The target is a winged helix-turn-helix transcriptional regulator from Hyphomicrobiales, possibly a single domain of it.

Target sequence: MIPNDIFKALADPTRRAIFEKLASGSMNAVTLRQGMEISQPAMSQHLSVLRNAKLVREERQGRFVNYEVDPEGLALIAEWLAKYRAYWPARIDALKSLLRDMDQ

Starting nanobody, numbered sequentially like the target: QVQLQESGGGLVQPGGSLRLSCIASGRIDSSYFMGWFRQVPGKERTFVSGILLSDDSTYYVNSVKGRFTISRDRAKNTVYLQMNSLKPEDTAVYYCAALSLRSLELYWGQGTQVTVSS

Modelled complex:
Amino acid sequence: MIPNDIFKALADPTRRAIFEKLASGSMNAVTLRQGMEISQPAMSQHLSVLRNAKLVREERQGRFVNYEVDPEGLALIAEWLAKYRAYWPARIDALKSLLRDMDQ
Amino acid sequence: QVQLQESGGGLVQPGGSLRLSCIASGRIDSSYFMGWFRQVPGKERTFVSGILLSDDSTYYVNSVKGRFTISRDRAKNTVYLQMNSLKPEDTAVYYCAALSLRSLELYWGQGTQVTVSS
Repeated sequence: MIPNDIFKALADPTRRAIFEKLASGSMNAVTLRQGMEISQPAMSQHLSVLRNAKLVREERQGRFVNYEVDPEGLALIAEWLAKYRAYWPARIDALKSLLRDMDQ
Repeated sequence: QVQLQESGGGLVQPGGSLRLSCIASGRIDSSYFMGWFRQVPGKERTFVSGILLSDDSTYYVNSVKGRFTISRDRAKNTVYLQMNSLKPEDTAVYYCAALSLRSLELYWGQGTQVTVSS
């Protein structure tokens, strides 16, 4: 199921921080790295994991590449929550827990 | 807390159009993904379309692409679904939904009936 890829992508605190920054607006990788103590190759790997999970996408803006939240991934999350809340509350709670840690 | 109220449903002939509205109130901000689900009796709710409030980016399921358009009015805290070229298969209760990107809480409106029949 696609939600397992999303769950694994957001298990990492750095990827959750990247996702939260992008939830506020699109930005390039240099801007994303500001305030984070990670290398450019590490950022590139995190963005690749988020992109493969359909949580983040690239958008060309002139000669620059910006990153933004991918509404397809959000639709998948919303549909999963709507469908499985009654059947699998523990898995829903685990995903919510991982995302709540974005505030820490 | 987010409160959602739909309006705009009704009875329409095949090929017709309707515009649904969803007014949002409470603690809603740009970190929300808002949109529409629909439900046929005896089946689960399925996603139709959504709009990300931070940048107005949108997503549609394939069955409605080219016929439905989601949009919003920032000043009125309202999301719209323009439904054109309606088919009997579009008959359902349409629910406005709001997903918080921060908490993964999913909020629902009460639903509005759309019936497409000749």

All structures and all shifts in binding described here come from computation, and none has been checked by experiment.

Q: The starting nanobody is the first template. Its Phe33, in CDR1, rests against the target's Pro71, Leu74 and Ala75. What does F33E do?

A: The edit is predicted to be very harmful, and no reliable complex emerges. Glutamate probably brings a charge onto a nonpolar helical patch, where it would give up water without finding a partner.

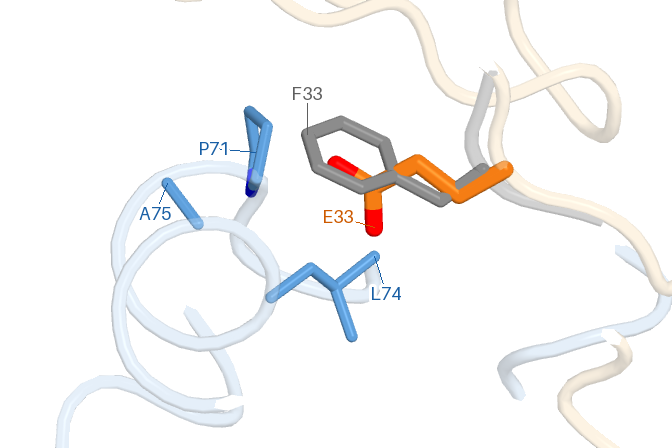
F33E overlaid on the template's pose near target Pro71, Leu74 and Ala75, with the old side chain gray, the new one orange and target residues blue. Dashes in these pictures mark polar contacts in a single prediction; the discussion ignores those that don't recur across predictions.

Q: F33V puts a different residue against the same three target side chains. How does this mutant fare?

A: It is a far poorer predicted binder, again without a dependable pose. Nonpolar character alone seems insufficient. Taken together, the two mutants suggest that the patch needs the broad, uncharged surface of a ring.

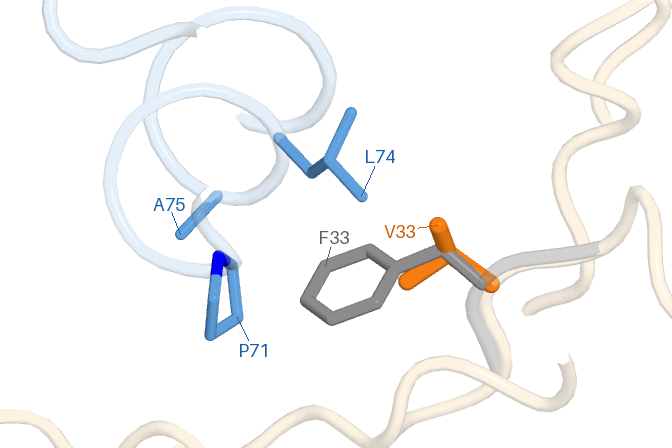
F33V overlaid on the template's pose, beside target Pro71, Leu74 and Ala75.

Q: The binder's Ser103, in CDR3, only grazes the target's Lys96. What follows from S103W?

A: The modelled interaction gets much weaker, and the mutant cannot be placed with confidence. Serine's slight contact does not explain such a loss. The large indole may crowd the target or disturb the shape of the loop.

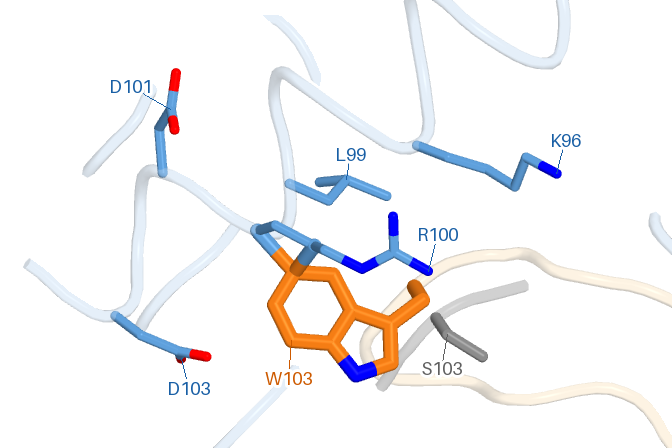
S103W with target Lys96, Leu99, Arg100, Asp101 and Asp103.

Q: What if that serine, with its light touch on target Lys96, receives the edit S103I instead?

A: This is predicted to be harmless but no improvement, so the template stays. Isoleucine also just brushes Lys96, while elsewhere the binder's Glu44 gains a hydrogen bond to target Tyr87. The position seems to accept moderate bulk without profiting from it.

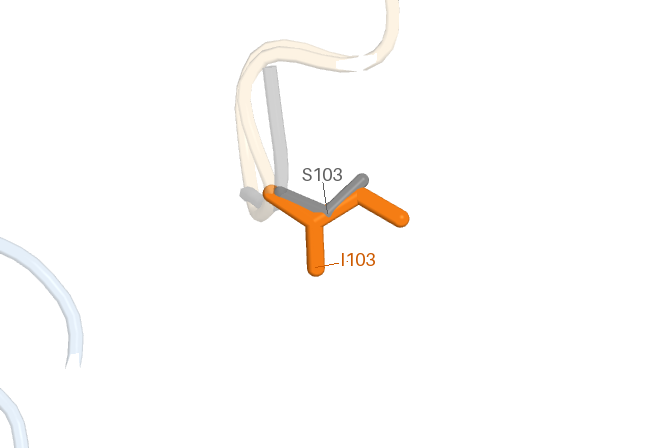
S103I, with no target residue near enough to be drawn.

Q: The binder's Leu104, in CDR3, sits against the target's Ile77, Leu95 and Leu99. What is the effect of L104I?

A: Predicted binding is about the same, and the edit is not kept. Ile104 makes only faint contact with target Ile77 and Leu81, while the binder's Leu106 picks up target Ala78. Keeping leucine's size and hydrophobicity may be enough here, even with looser local packing.

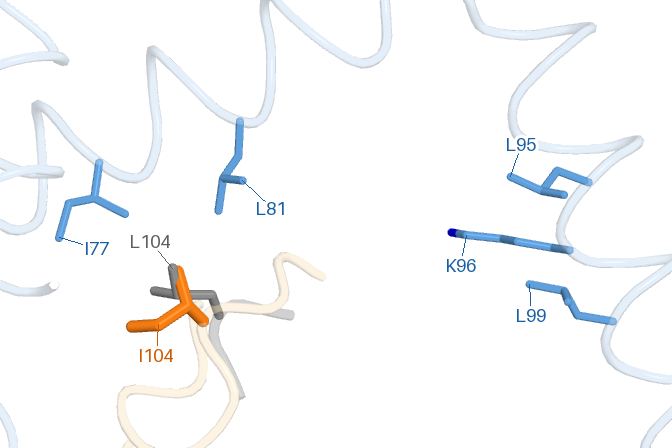
L104I among target Ile77, Leu81, Leu95, Lys96 and Leu99.

Q: The binder has its own Leu99, in CDR3, which leans on target Ile77. How does L99I turn out?

A: It is computed to be strongly unfavorable, leaving no trustworthy pose. One lost contact hardly accounts for that. Isoleucine branches closer to the backbone than leucine does, which might distort the start of CDR3.

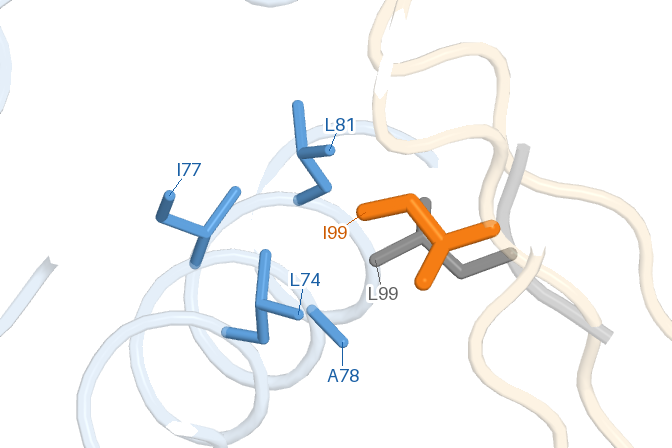
Binder edit L99I beside target Leu74, Ile77, Ala78 and Leu81.

Q: L104T replaces the binder leucine that meets target Ile77, Leu95 and Leu99. What happens?

A: The mutant is predicted to bind far worse, and its placement is uncertain. Threonine is shorter and carries a hydroxyl, so it probably both underfills the site and puts a polar group among hydrocarbon side chains.

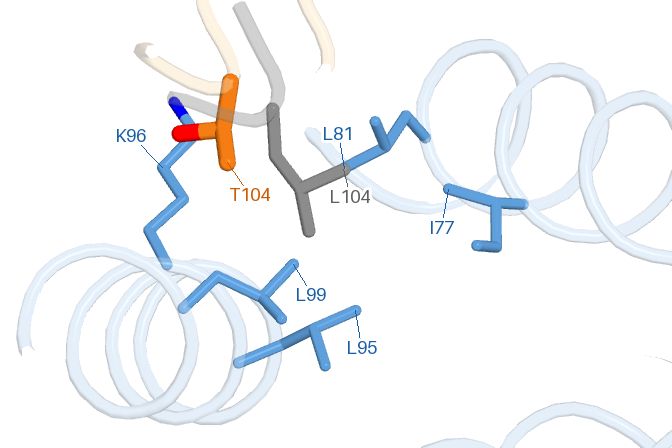
L104T overlaid on the template's pose, with target Ile77, Leu81, Leu95, Lys96 and Leu99.

Q: The binder's Leu106, late in CDR3, lies against target Leu81 and Ala82. What comes of L106W?

A: The edit is predicted to be very harmful, with no convincing complex. Leucine already lies close to this helix, and there may be too little room for tryptophan's rigid double ring.

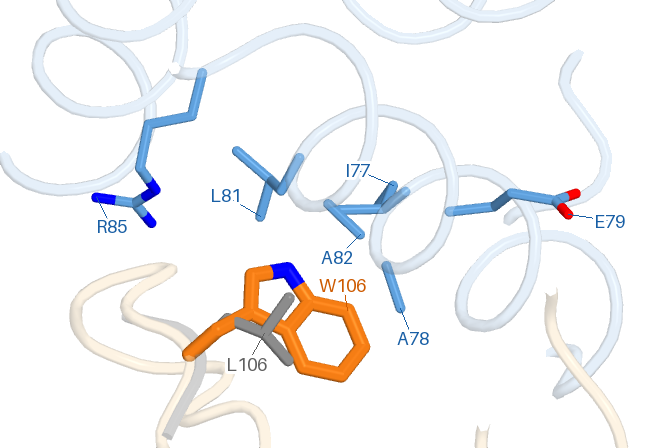
L106W overlaid on the template's pose, near target Ile77, Ala78, Glu79, Leu81, Ala82 and Arg85.

Q: How does L104N fare in place of the binder leucine that touches target Ile77, Leu95 and Leu99?

A: The modelled interaction becomes much weaker, and no pose is well supported. Asparagine resembles leucine in outline, but its amide needs hydrogen bonds that these nonpolar side chains cannot supply, a likely reason for the loss.

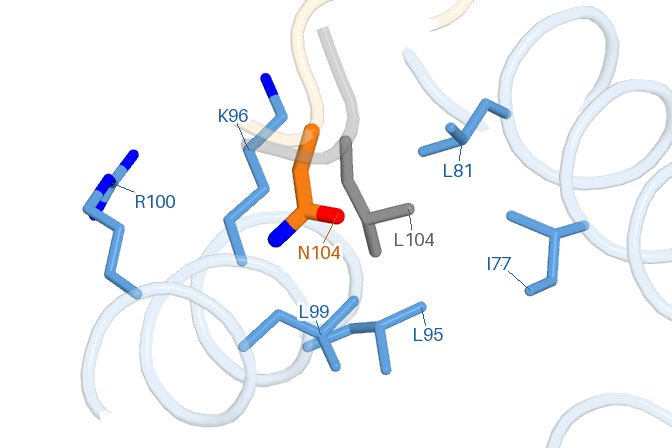
L104N overlaid on the template's pose, with target Ile77, Leu81, Leu95, Lys96, Leu99 and Arg100.

Q: L104V changes that same leucine, next to target Ile77, Leu95 and Leu99. What is the outcome?

A: This mutant is a much poorer predicted binder and has no reliable pose. Valine is only one carbon smaller than the tolerated isoleucine, which suggests that the site demands reach as well as hydrophobicity.

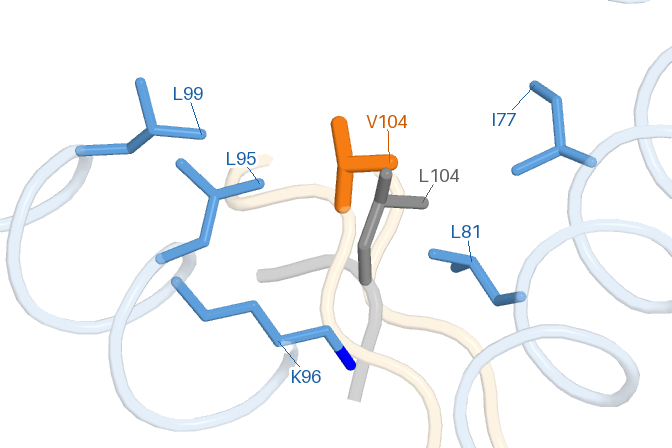
L104V among target Ile77, Leu81, Leu95, Lys96 and Leu99.

Q: In CDR2, the binder's Leu52 contacts target Val69 and Leu74. What does L52E do?

A: The change is computed to be highly unfavorable, and the binding arrangement becomes uncertain. It probably trades hydrophobic packing for a partly buried charge. The target's neighboring Asp70 could add repulsion.

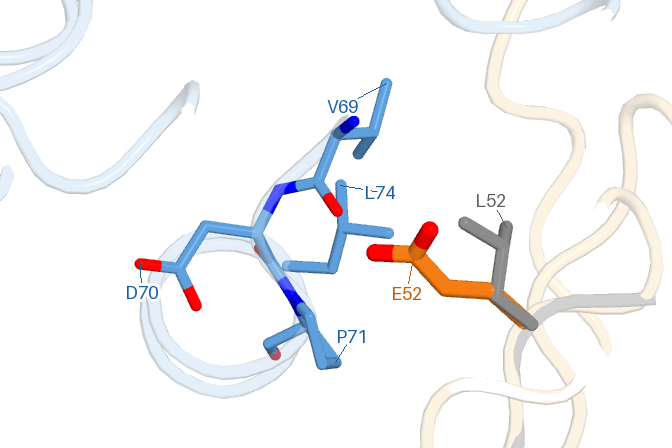
L52E overlaid on the template's pose, beside target Val69, Asp70, Pro71 and Leu74.

Q: The binder's Leu104 still rests on target Ile77, Leu95 and Leu99. How does L104F compare?

A: The mutant is predicted to bind better and becomes the template. Phe104 keeps Ile77 and exchanges the other two partners for target Leu10 and Phe19. Elsewhere, the binder's Leu101 gains target Val69, and its Leu106 gains Ala78. The larger ring appears to reach further into the hydrophobic cluster between the target's helices, consistent with the losses seen for smaller or polar residues here.

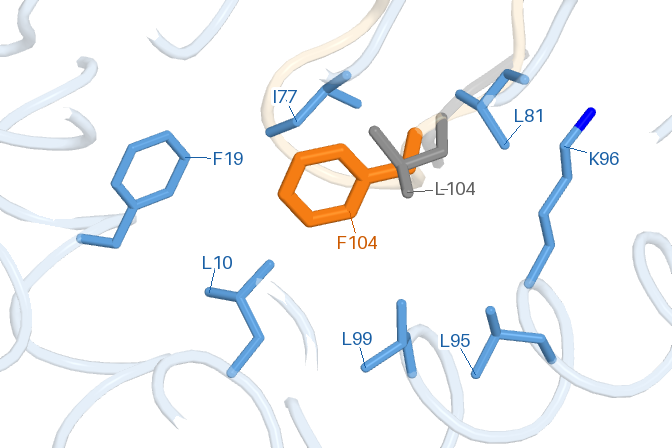
L104F with target Leu10, Phe19, Ile77, Leu81, Leu95, Lys96 and Leu99.

Q: In the template carrying L104F, the binder's Phe33 covers target Pro71, Leu74 and Ala75. What does F33E do in this setting?

A: Once more the modelled interaction gets far weaker, with no credible pose. The gain in CDR3 apparently cannot compensate for replacing the ring with a charge on this nonpolar patch.

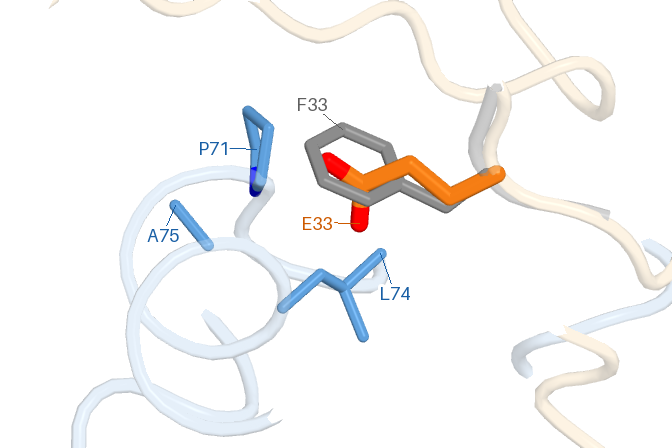
F33E overlaid on the pose of the L104F template, beside target Pro71, Leu74 and Ala75.

Q: The binder's Leu99 now shares target Ile77 with Phe104. How does L99I fare on this template?

A: It is again predicted to be very harmful, and the complex cannot be modelled with confidence. The same result in two backgrounds suggests that leucine's particular shape matters, perhaps as support for the loop.

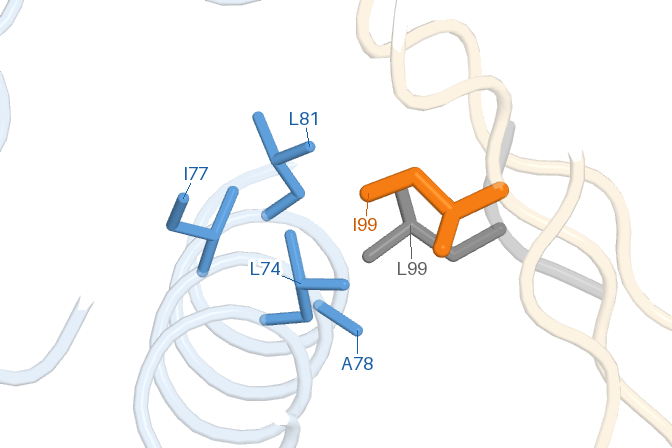
Binder edit L99I near target Leu74, Ile77, Ala78 and Leu81.

Q: The binder's Asp55, in CDR2, sits close to the target's Glu68, which is also negatively charged. What is the effect of D55T?

A: The edit is predicted to be helpful and joins L104F in the template. Thr55 packs against Glu68, the binder's Ser57 gains hydrogen bonds to target Arg57 and Glu68, and its Ser31 meets target Ala23. Two contacts are lost: binder Leu99 with target Ile77, and binder Leu106 with target Ala78. Removing the repulsion probably lets CDR2 settle against the target's strands.

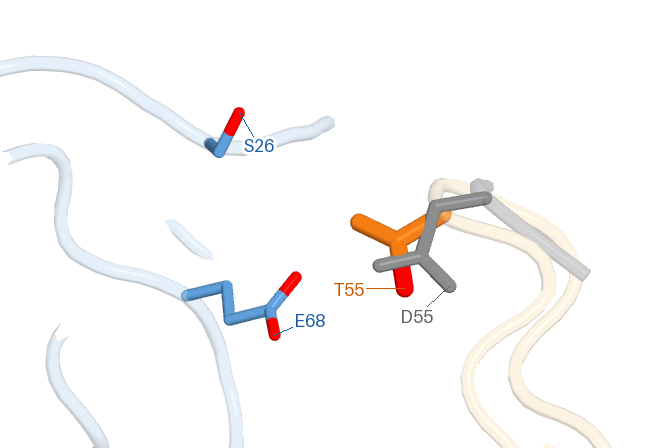
D55T with target Ser26 and Glu68.

Q: In CDR1 of this template, Ser31 lies against target Ala23. What follows from S31I?

A: The mutant is predicted to bind much worse, with no dependable pose. Serine and alanine are both small, so the chains may approach too closely here to accommodate a branched side chain.

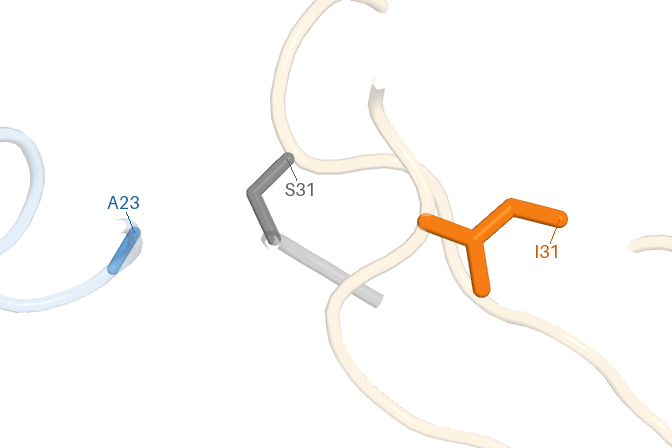
S31I overlaid on the template's pose, next to target Ala23.

Q: The binder's neighboring Ser30 just skims target Ala23 and Ser24. How does S30M turn out?

A: The modelled interaction is essentially unchanged, and the edit is not carried forward. Met30 barely reaches Ala23, while the binder's Ser54 gains contact with target Ser24. The position probably lies at the rim, where a flexible side chain can point toward solvent.

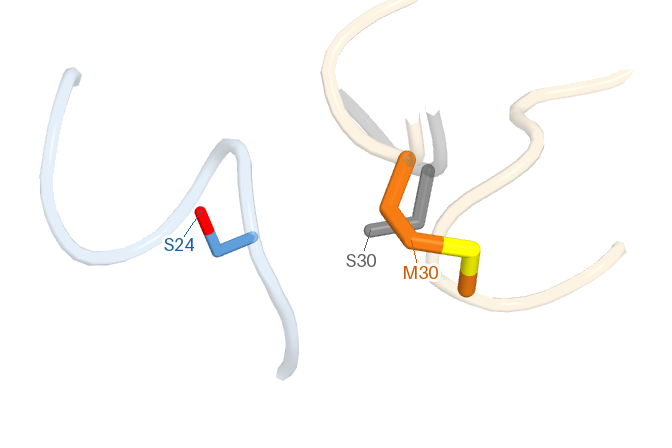
S30M beside target Ser24.

The best design overall is D55T/L104F, a far better predicted binder than the starting nanobody, with a confidently modelled interface.

Final sequence: QVQLQESGGGLVQPGGSLRLSCIASGRIDSSYFMGWFRQVPGKERTFVSGILLSTDSTYYVNSVKGRFTISRDRAKNTVYLQMNSLKPEDTAVYYCAALSLRSFELYWGQGTQVTVSS

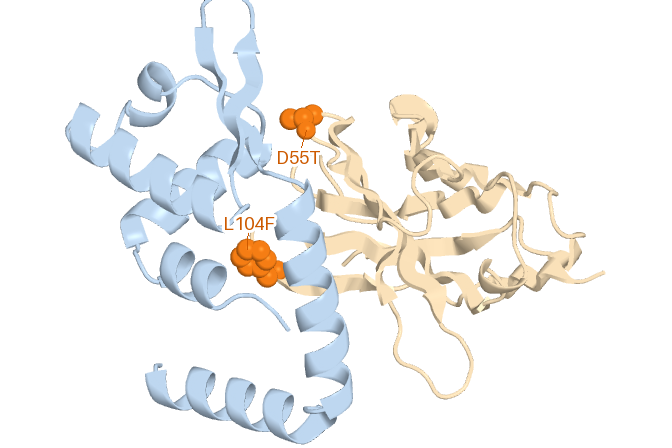
The whole final complex, with the target pale blue, the binder pale orange and the side chains changed by D55T/L104F as orange spheres.

For this target, the predictions favor well-fitted hydrophobic side chains at the center of the interface. Binder position 104 does best with phenylalanine, which in the final model lies against target Phe19 and Ile77. Leucine and isoleucine are tolerated there, but valine, threonine and asparagine are not. The binder's Phe33 is best kept over target Pro71, Leu74 and Ala75, as are its Leu52 against Val69 and Leu74, and its Leu106 against Leu81 and Ala82. Binder Leu99 also seems worth keeping, although it no longer packs against the target.

Other binder contacts were never varied, so their support comes from the modelled structure alone. Phe37, Phe47, Tyr59 and Trp108 line the target's helical surface from Pro71 to Ala82. The binder's Leu101 joins the hydrophobic center, and its Arg102 forms a salt bridge with target Glu20.

Near target Glu68, the predictions favor small, neutral, polar residues: threonine at binder position 55, alongside the hydrogen-bonding Ser57. They disfavor aspartate at binder position 55, glutamate at 33 or 52, valine at 33, isoleucine at 31 or 99, and tryptophan at 103 or 106. Extra bulk is predicted to help only at 104, where there appears to be a hydrophobic space to fill.